The target is PuuR, a DNA-binding transcriptional repressor from Eubacteriales, possibly represented here by a single domain.

Target sequence: MIGKTLRDLRRKKGLSLRRLARETDLSHGFICDIEHGRCKPSIATLIVLANYFEVKPEFFLNTTVVNSDHKPELTGTDGQ

The binder is a nanobody, with this starting sequence: QVQLQESGGGLEQAGDSLRLSCAASGLTSDNYRIGWFRQAPGKEREFVAYIMWSLGSTYYTNSVKGRFTISRDNAKNTVYLQMNSLKPEDTAVYYCARQNVRYPPLAIEYYDYWGQGTQVTVSS

Backbone model:
């Protein structure tokens, strides 16, 4: 439930659709459509959202909202 | 143009405290993180801590958790690194840097603006 997970993360942080859209450089209509299940985000869009909310991309696919700030380790050449 | 300026470095003794400042100018939005990195002589630059400007979330490398605190002052466009219980191992040049929030938070290659650095020296 990518849309429910996104809405829950956004609301937990106190973000409006407009503010999230501005800060991620996505349209607020597109975010609204994702939250209501009217469209599926691309992998690239999921990665931007995951980086913004500081969660792993898999967080959106596993459907459970958690209060997580897990991040990749800094390893020099690995990770990106 | 984005500019970052560190200040507050100095010579301290082990166990002392020091506060670093990172003054930012030219930032036109809230969609960034400010990170502190440090580089000891002969070593690679390593991540210390970051703060996400918009949401205020923070993250620390394990060796500084519980000793260092990162914070921000929105009115001054300034990020602080409060360094308590200093150890000789904390001796380094400390840099602040900016990253767009679209990128992985710990990926140093996506920090695109850097300050000139401030020296912190901790004697035993």
């Amino acid at each position: 439930m990518i849309g429910k997970t996104l809405r829950d993360l956004r609301r937990k942080k106190g973000l409006s659709l407009r503010r999230l859209a501005r800060e991620t450089d996505l349209s607020h209509g597109f975010i609204c459509d994702i939250e209501h299940g009217r469209c599926k985000p691309s992998i690239a869009t999921l990665i931007v959202l995951a980086n913004y909310f500081e969660v792993k991309p898999e967080f959106f696919l596993n459907t459970t909202v958690v209060n997580s700030d897990h991040k990749p380790e800094l390893t020099g050449t690995d990770g990106q | 143009q984005v500019q970052l300026q560190e200040s507050g470095g100095g010579l301290e003794q082990a166990g002392d405290s020091l506060r670093l400042s990172c003054a930012a100018s030219g930032l036109t939005s809230d969609n960034y993180r400010i990170g502190w990195f440090r580089q000891a002589p002969g070593k690679e630059r390593e991540f210390v801590a970051y703060i996400m400007w918009s949401l205020g979330s923070t993250y620390y490398t394990n060796s500084v958790k519980g000793r260092f605190t990162i914070s921000r002052d929105n009115a001054k466009n300034t990020v602080y690194l409060q360094m308590n219980s200093l150890k000789p191992e904390d001796t380094a040049v400390y840099y602040c840097a900016r990253q767009n929030v679209r990128y992985p938070p710990l990926a140093i290659e996506y920090y695109d603006y850097w300050g000139q650095g401030t020296q912190v020296t901790v004697s035993s």

The site comprises helical residues K13, R19, E23, T24, V48, N51 and Y52 and loop residues L15, D25 and E54 of the target. Numbering is sequential along each chain, without an antibody numbering scheme. All structures and binding changes are computed, and none is measured. Each trial introduces binder mutations into the parent sequence, the best design up to that point.

In trial 1, the binder carrying S54D and L55Y shows a large predicted loss of affinity relative to the parent sequence. In CDR2, S54 hydrogen-bonds to target R19 and E23, while L55 rests against target K13, L15 and Y52. The variant cannot be placed reliably. Aspartate may repel E23, and tyrosine may crowd the leucine's patch.

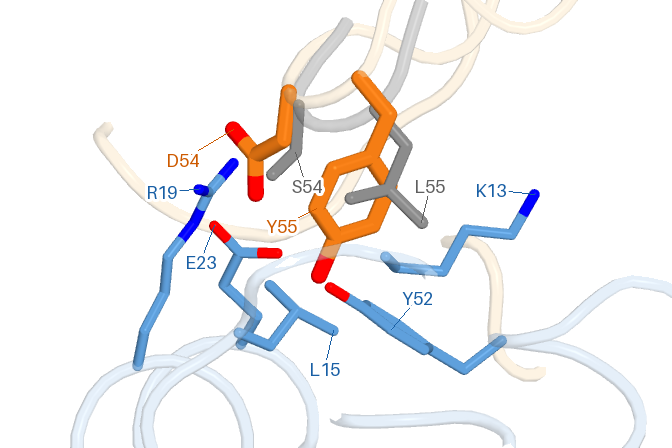
S54D and L55Y overlaid on the parent pose near target K13, L15, R19, E23 and Y52, with old side chains gray, new ones orange and target residues blue. Each close-up shows one of several predicted models, with close polar atoms joined by dashes; only those that persist from model to model count as bonds in the text.

What N31D and S57L produce in trial 2 is much weaker predicted binding. N31 in CDR1 lies against target E23, and S57 in CDR2 hydrogen-bonds to target E54. No dependable pose emerges, possibly because one mutation brings like charges together and the other removes a bonding hydroxyl.

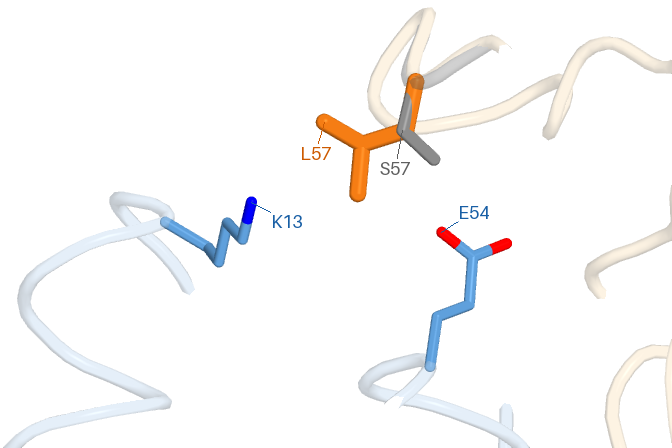
S57L overlaid on the parent pose, with target K13 and E54.

Bearing R102D and E109Q, the binder of trial 3 is expected to bind far less strongly, and its placement is uncertain. R102 in CDR3 contacts target V48 and hydrogen-bonds to the target's T24 backbone and, through its own backbone, to N51. Binder E109 has no persistent contact, so shortening residue 102 and reversing its charge is the likelier cause.

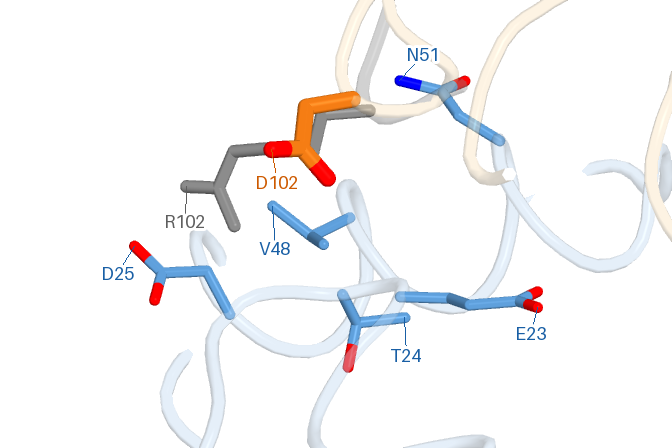
R102D overlaid on the parent pose, with target E23, T24, D25, V48 and N51.

Trial 4, Y50S with Y103I, gives a much worse predicted binder with no well-defined pose. Y50 in CDR2 both leans on and hydrogen-bonds to target E54, which serine is probably too short to reach. Y103 in CDR3 only grazes target N51, although its replacement may also contribute.

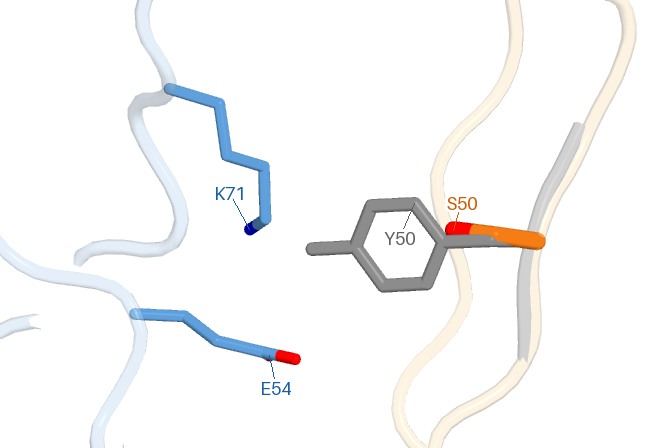
Y50S overlaid on the parent pose, with target E54 and K71.

If T58S and R102K are tested together (trial 5), they are predicted to come out about level with the parent sequence, which is retained. Binder residue 58 makes no lasting contact in either form. K102 keeps the contacts with target V48 and N51 but loses the bond to T24, and the backbone bond between binder V101 and target Y52 also disappears. A long, positive side chain may matter more here than either bond.

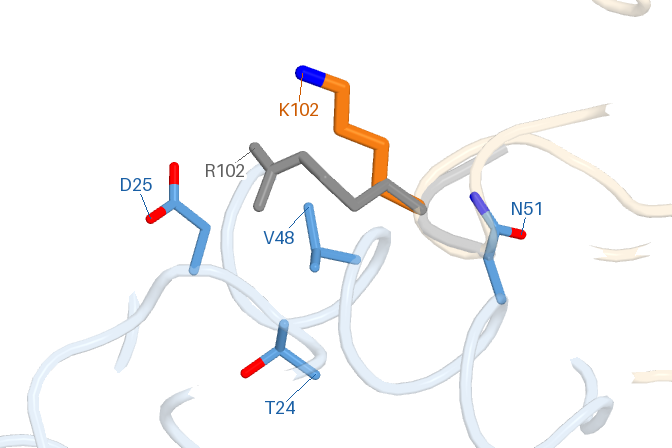
R102K with target T24, D25, V48 and N51.

What N31M and S54N do to predicted binding in trial 6 is weaken it sharply, leaving the pose unresolved. Both enlarge binder residues that touch target E23. Asparagine can form hydrogen bonds, but may not reproduce serine's geometry beside target R19 and E23.

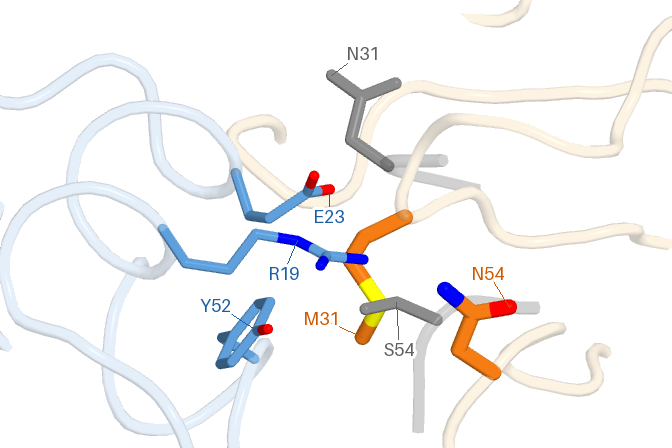
S54N and N31M with target R19, E23 and Y52.

In trial 7, the binder carrying S57T and Y110F shows a predicted gain in affinity and becomes the parent sequence. T57 preserves the hydrogen bond to target E54, while residue 110 in CDR3 has no stable contact before or after. Threonine's branching may steady the loop, but the contacts do not explain the gain or assign it to either mutation.

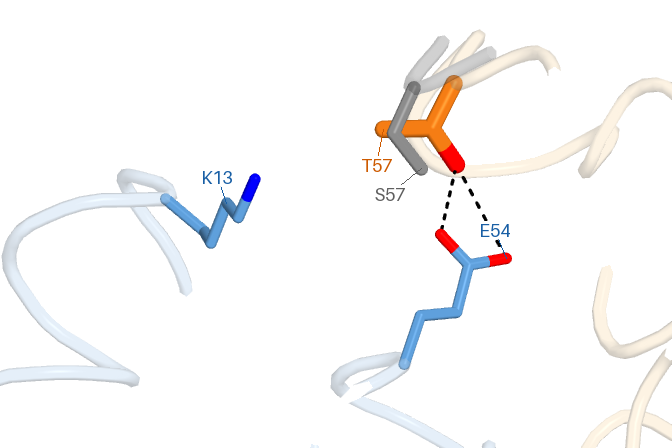
S57T with target K13 and E54.

What S54E and Y59Q produce in trial 8 is weaker predicted binding. The new glutamate trades serine's hydrogen bonds for a salt bridge to target R19, but also lies near the like charge of target E23. Binder D30 gains a salt bridge to target R22, and binder residue 59 remains without regular contact. The new bridges apparently fail to offset the repulsion and lost bonds.

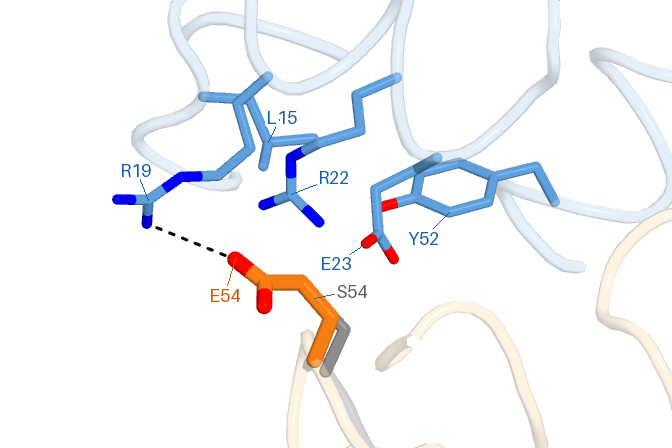
S54E with target L15, R19, R22, E23 and Y52.

Bearing R33E and Y50D, the binder of trial 9 is predicted to bind far less strongly and adopts no reliable pose. R33 in CDR1 forms a salt bridge with target E54 and a hydrogen bond to the target's N51 backbone, and binder Y50 also holds E54. Replacing both with acids probably turns attraction into repulsion.

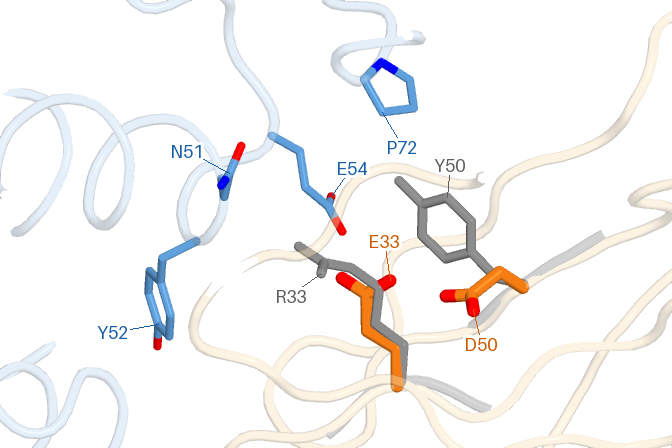
R33E and Y50D overlaid on the parent pose, with target N51, Y52, E54 and P72.

Trial 10, N31A with L106V, gives a better predicted binder, and both mutations are carried forward. A31 still touches target E23, whereas V106 in CDR3 gives up the leucine's contact with target L74. The pose shifts, and binder D30 no longer sits unfavorably close to E23. This relief could explain the gain, though neither mutation is isolated.

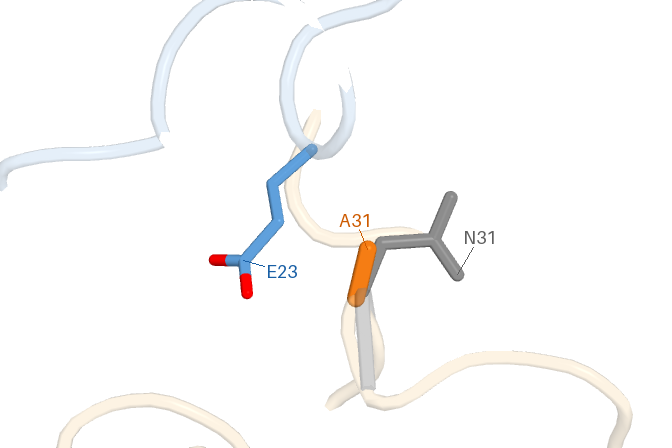
N31A with target E23.

If Y103N and V106T are tested together (trial 11), they are predicted to come out ahead of the parent sequence, which they replace. N103 only brushes target N51, as the tyrosine did, and binder residue 106 still has no sustained contact. Both positions become less hydrophobic, but the contacts offer no explanation for the improvement.

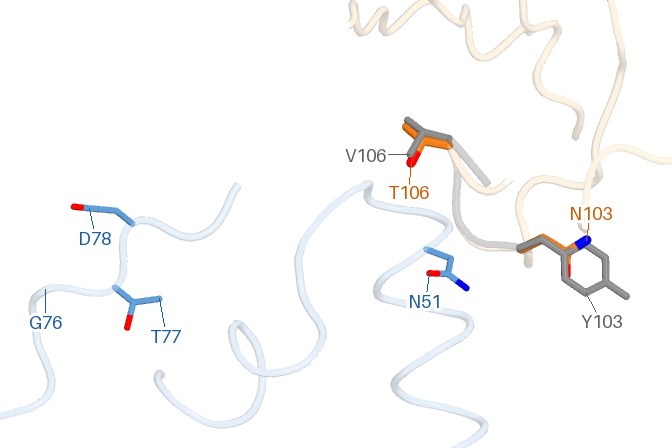
Y103N and V106T with target N51, G76, T77 and D78.

What S54K and L55T do to predicted binding in trial 12 is weaken it greatly, with no trustworthy pose. Lysine could complement target E23, but it is much longer than serine and may be repelled by target R19. Threonine offers less nonpolar surface than leucine to target K13, L15 and Y52.

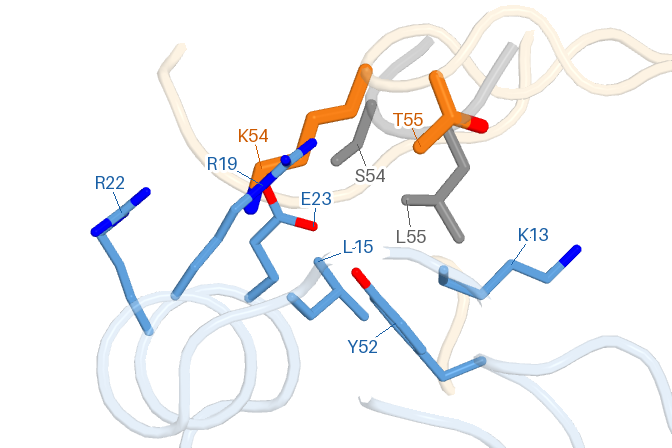
S54K and L55T overlaid on the parent pose, with target K13, L15, R19, R22, E23 and Y52.

In trial 13, the binder carrying S54D and L55F shows a large predicted loss of affinity. D54 replaces serine's hydrogen bonds with a salt bridge to target R19, while approaching the negative charge of target E23. F55 retains target K13 and L15 but loses Y52. As in trial 8, an acid at binder position 54 seems a poor match for a site presenting both charges.

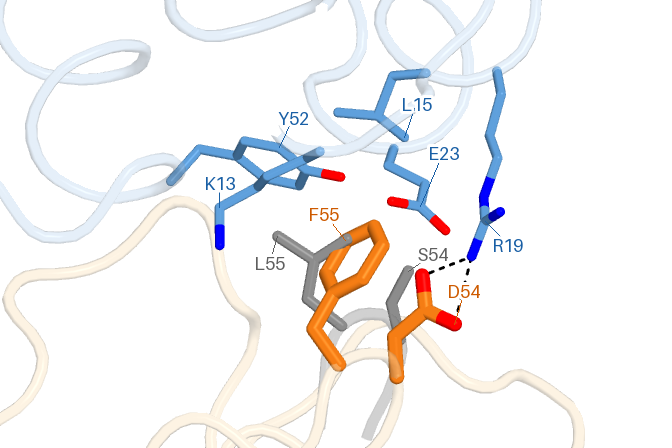
S54D and L55F with target K13, L15, R19, E23 and Y52.

What D30K and A31F produce in trial 14 is weaker predicted binding. K30 loses the aspartate's marginal contact with target E23 and forms no salt bridge. F31 reaches target R22 as well as E23, but binder L55 loses contact with target K13 and L15. The ring may gain its contact at the cost of displacing CDR2.

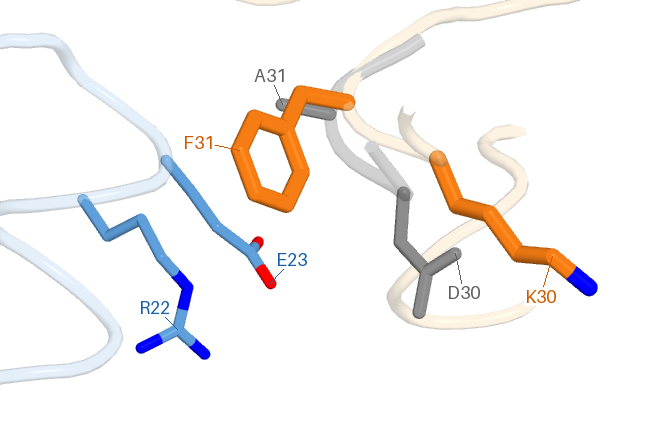
D30K and A31F with target R22 and E23.

Bearing L55D and P104T, the binder of trial 15 is expected to bind far less strongly and cannot be positioned with certainty. Aspartate puts a charge where leucine covered target L15, Y52 and K13. P104 rests on target N51, and removing its rigid ring may also loosen CDR3.

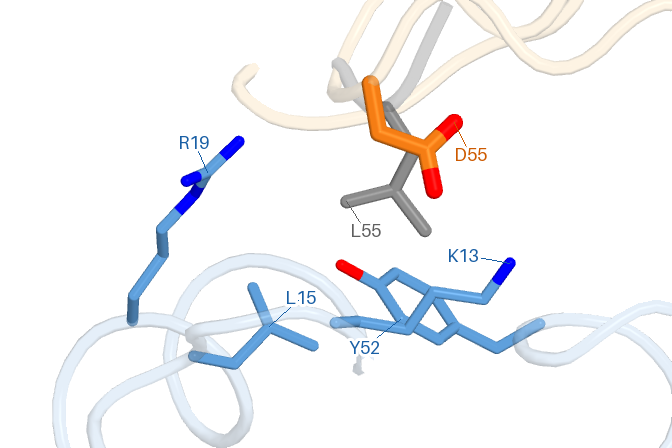
L55D overlaid on the parent pose, with target K13, L15, R19 and Y52.

Trial 16, V101H with R102S, gives a much worse predicted binder without a settled pose. V101 lies against target Y52 and shares a backbone hydrogen bond with it. R102 now spans target T24, D25 and V48, with bonds to T24 and N51. Serine probably cannot cover that surface, and the bulkier histidine may disturb the fit against Y52.

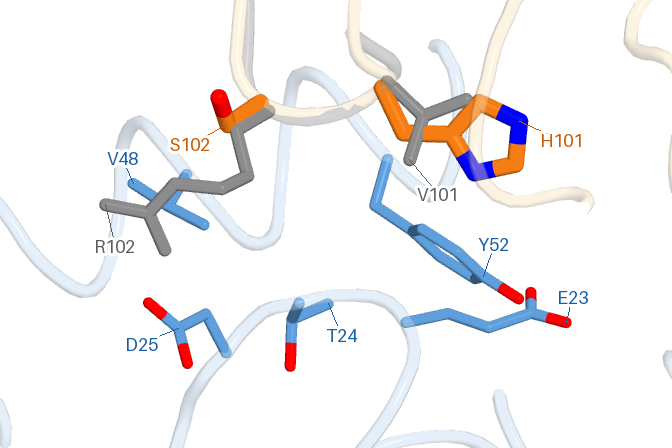
V101H and R102S overlaid on the parent pose, with target E23, T24, D25, V48 and Y52.

The best design is that of trial 11, which carries N31A, S57T, Y103N, L106T and Y110F relative to the start. It is predicted to bind far better than the starting nanobody, with a confidently modelled interface.

Final sequence: QVQLQESGGGLEQAGDSLRLSCAASGLTSDAYRIGWFRQAPGKEREFVAYIMWSLGTTYYTNSVKGRFTISRDNAKNTVYLQMNSLKPEDTAVYYCARQNVRNPPTAIEFYDYWGQGTQVTVSS

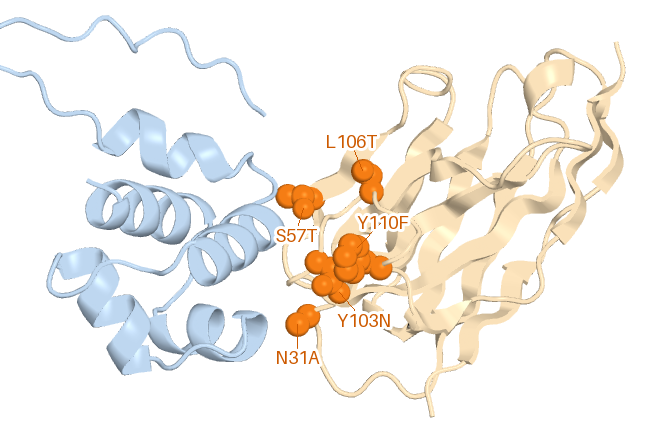
The final complex, with the target pale blue, the binder pale orange and side chains that differ from the start as orange spheres.

The predictions favor a binder that surrounds target E54 with a positive charge and hydrogen-bond donors, supplied by R33, Y50 and T57. Binder position 54 suits a small, neutral serine that bonds to both target R19 and E23. Binder L55 provides a medium-sized aliphatic side chain for target K13, L15 and Y52, with binder M52 and V101 adding nonpolar contact to Y52. Binder position 102 favors a long, positive side chain, arginine or lysine, across target V48, while P104 is best retained against target N51. A small alanine suits binder position 31, beside target E23.

The predictions disfavor acids facing target E23 or E54, larger residues at binder positions 31 and 54, aromatic or polar replacements for L55, and short side chains at 50 and 102. Because mutations come in pairs, these individual preferences remain inferences. The computed gains arise from conservative or peripheral changes that leave the central contacts intact.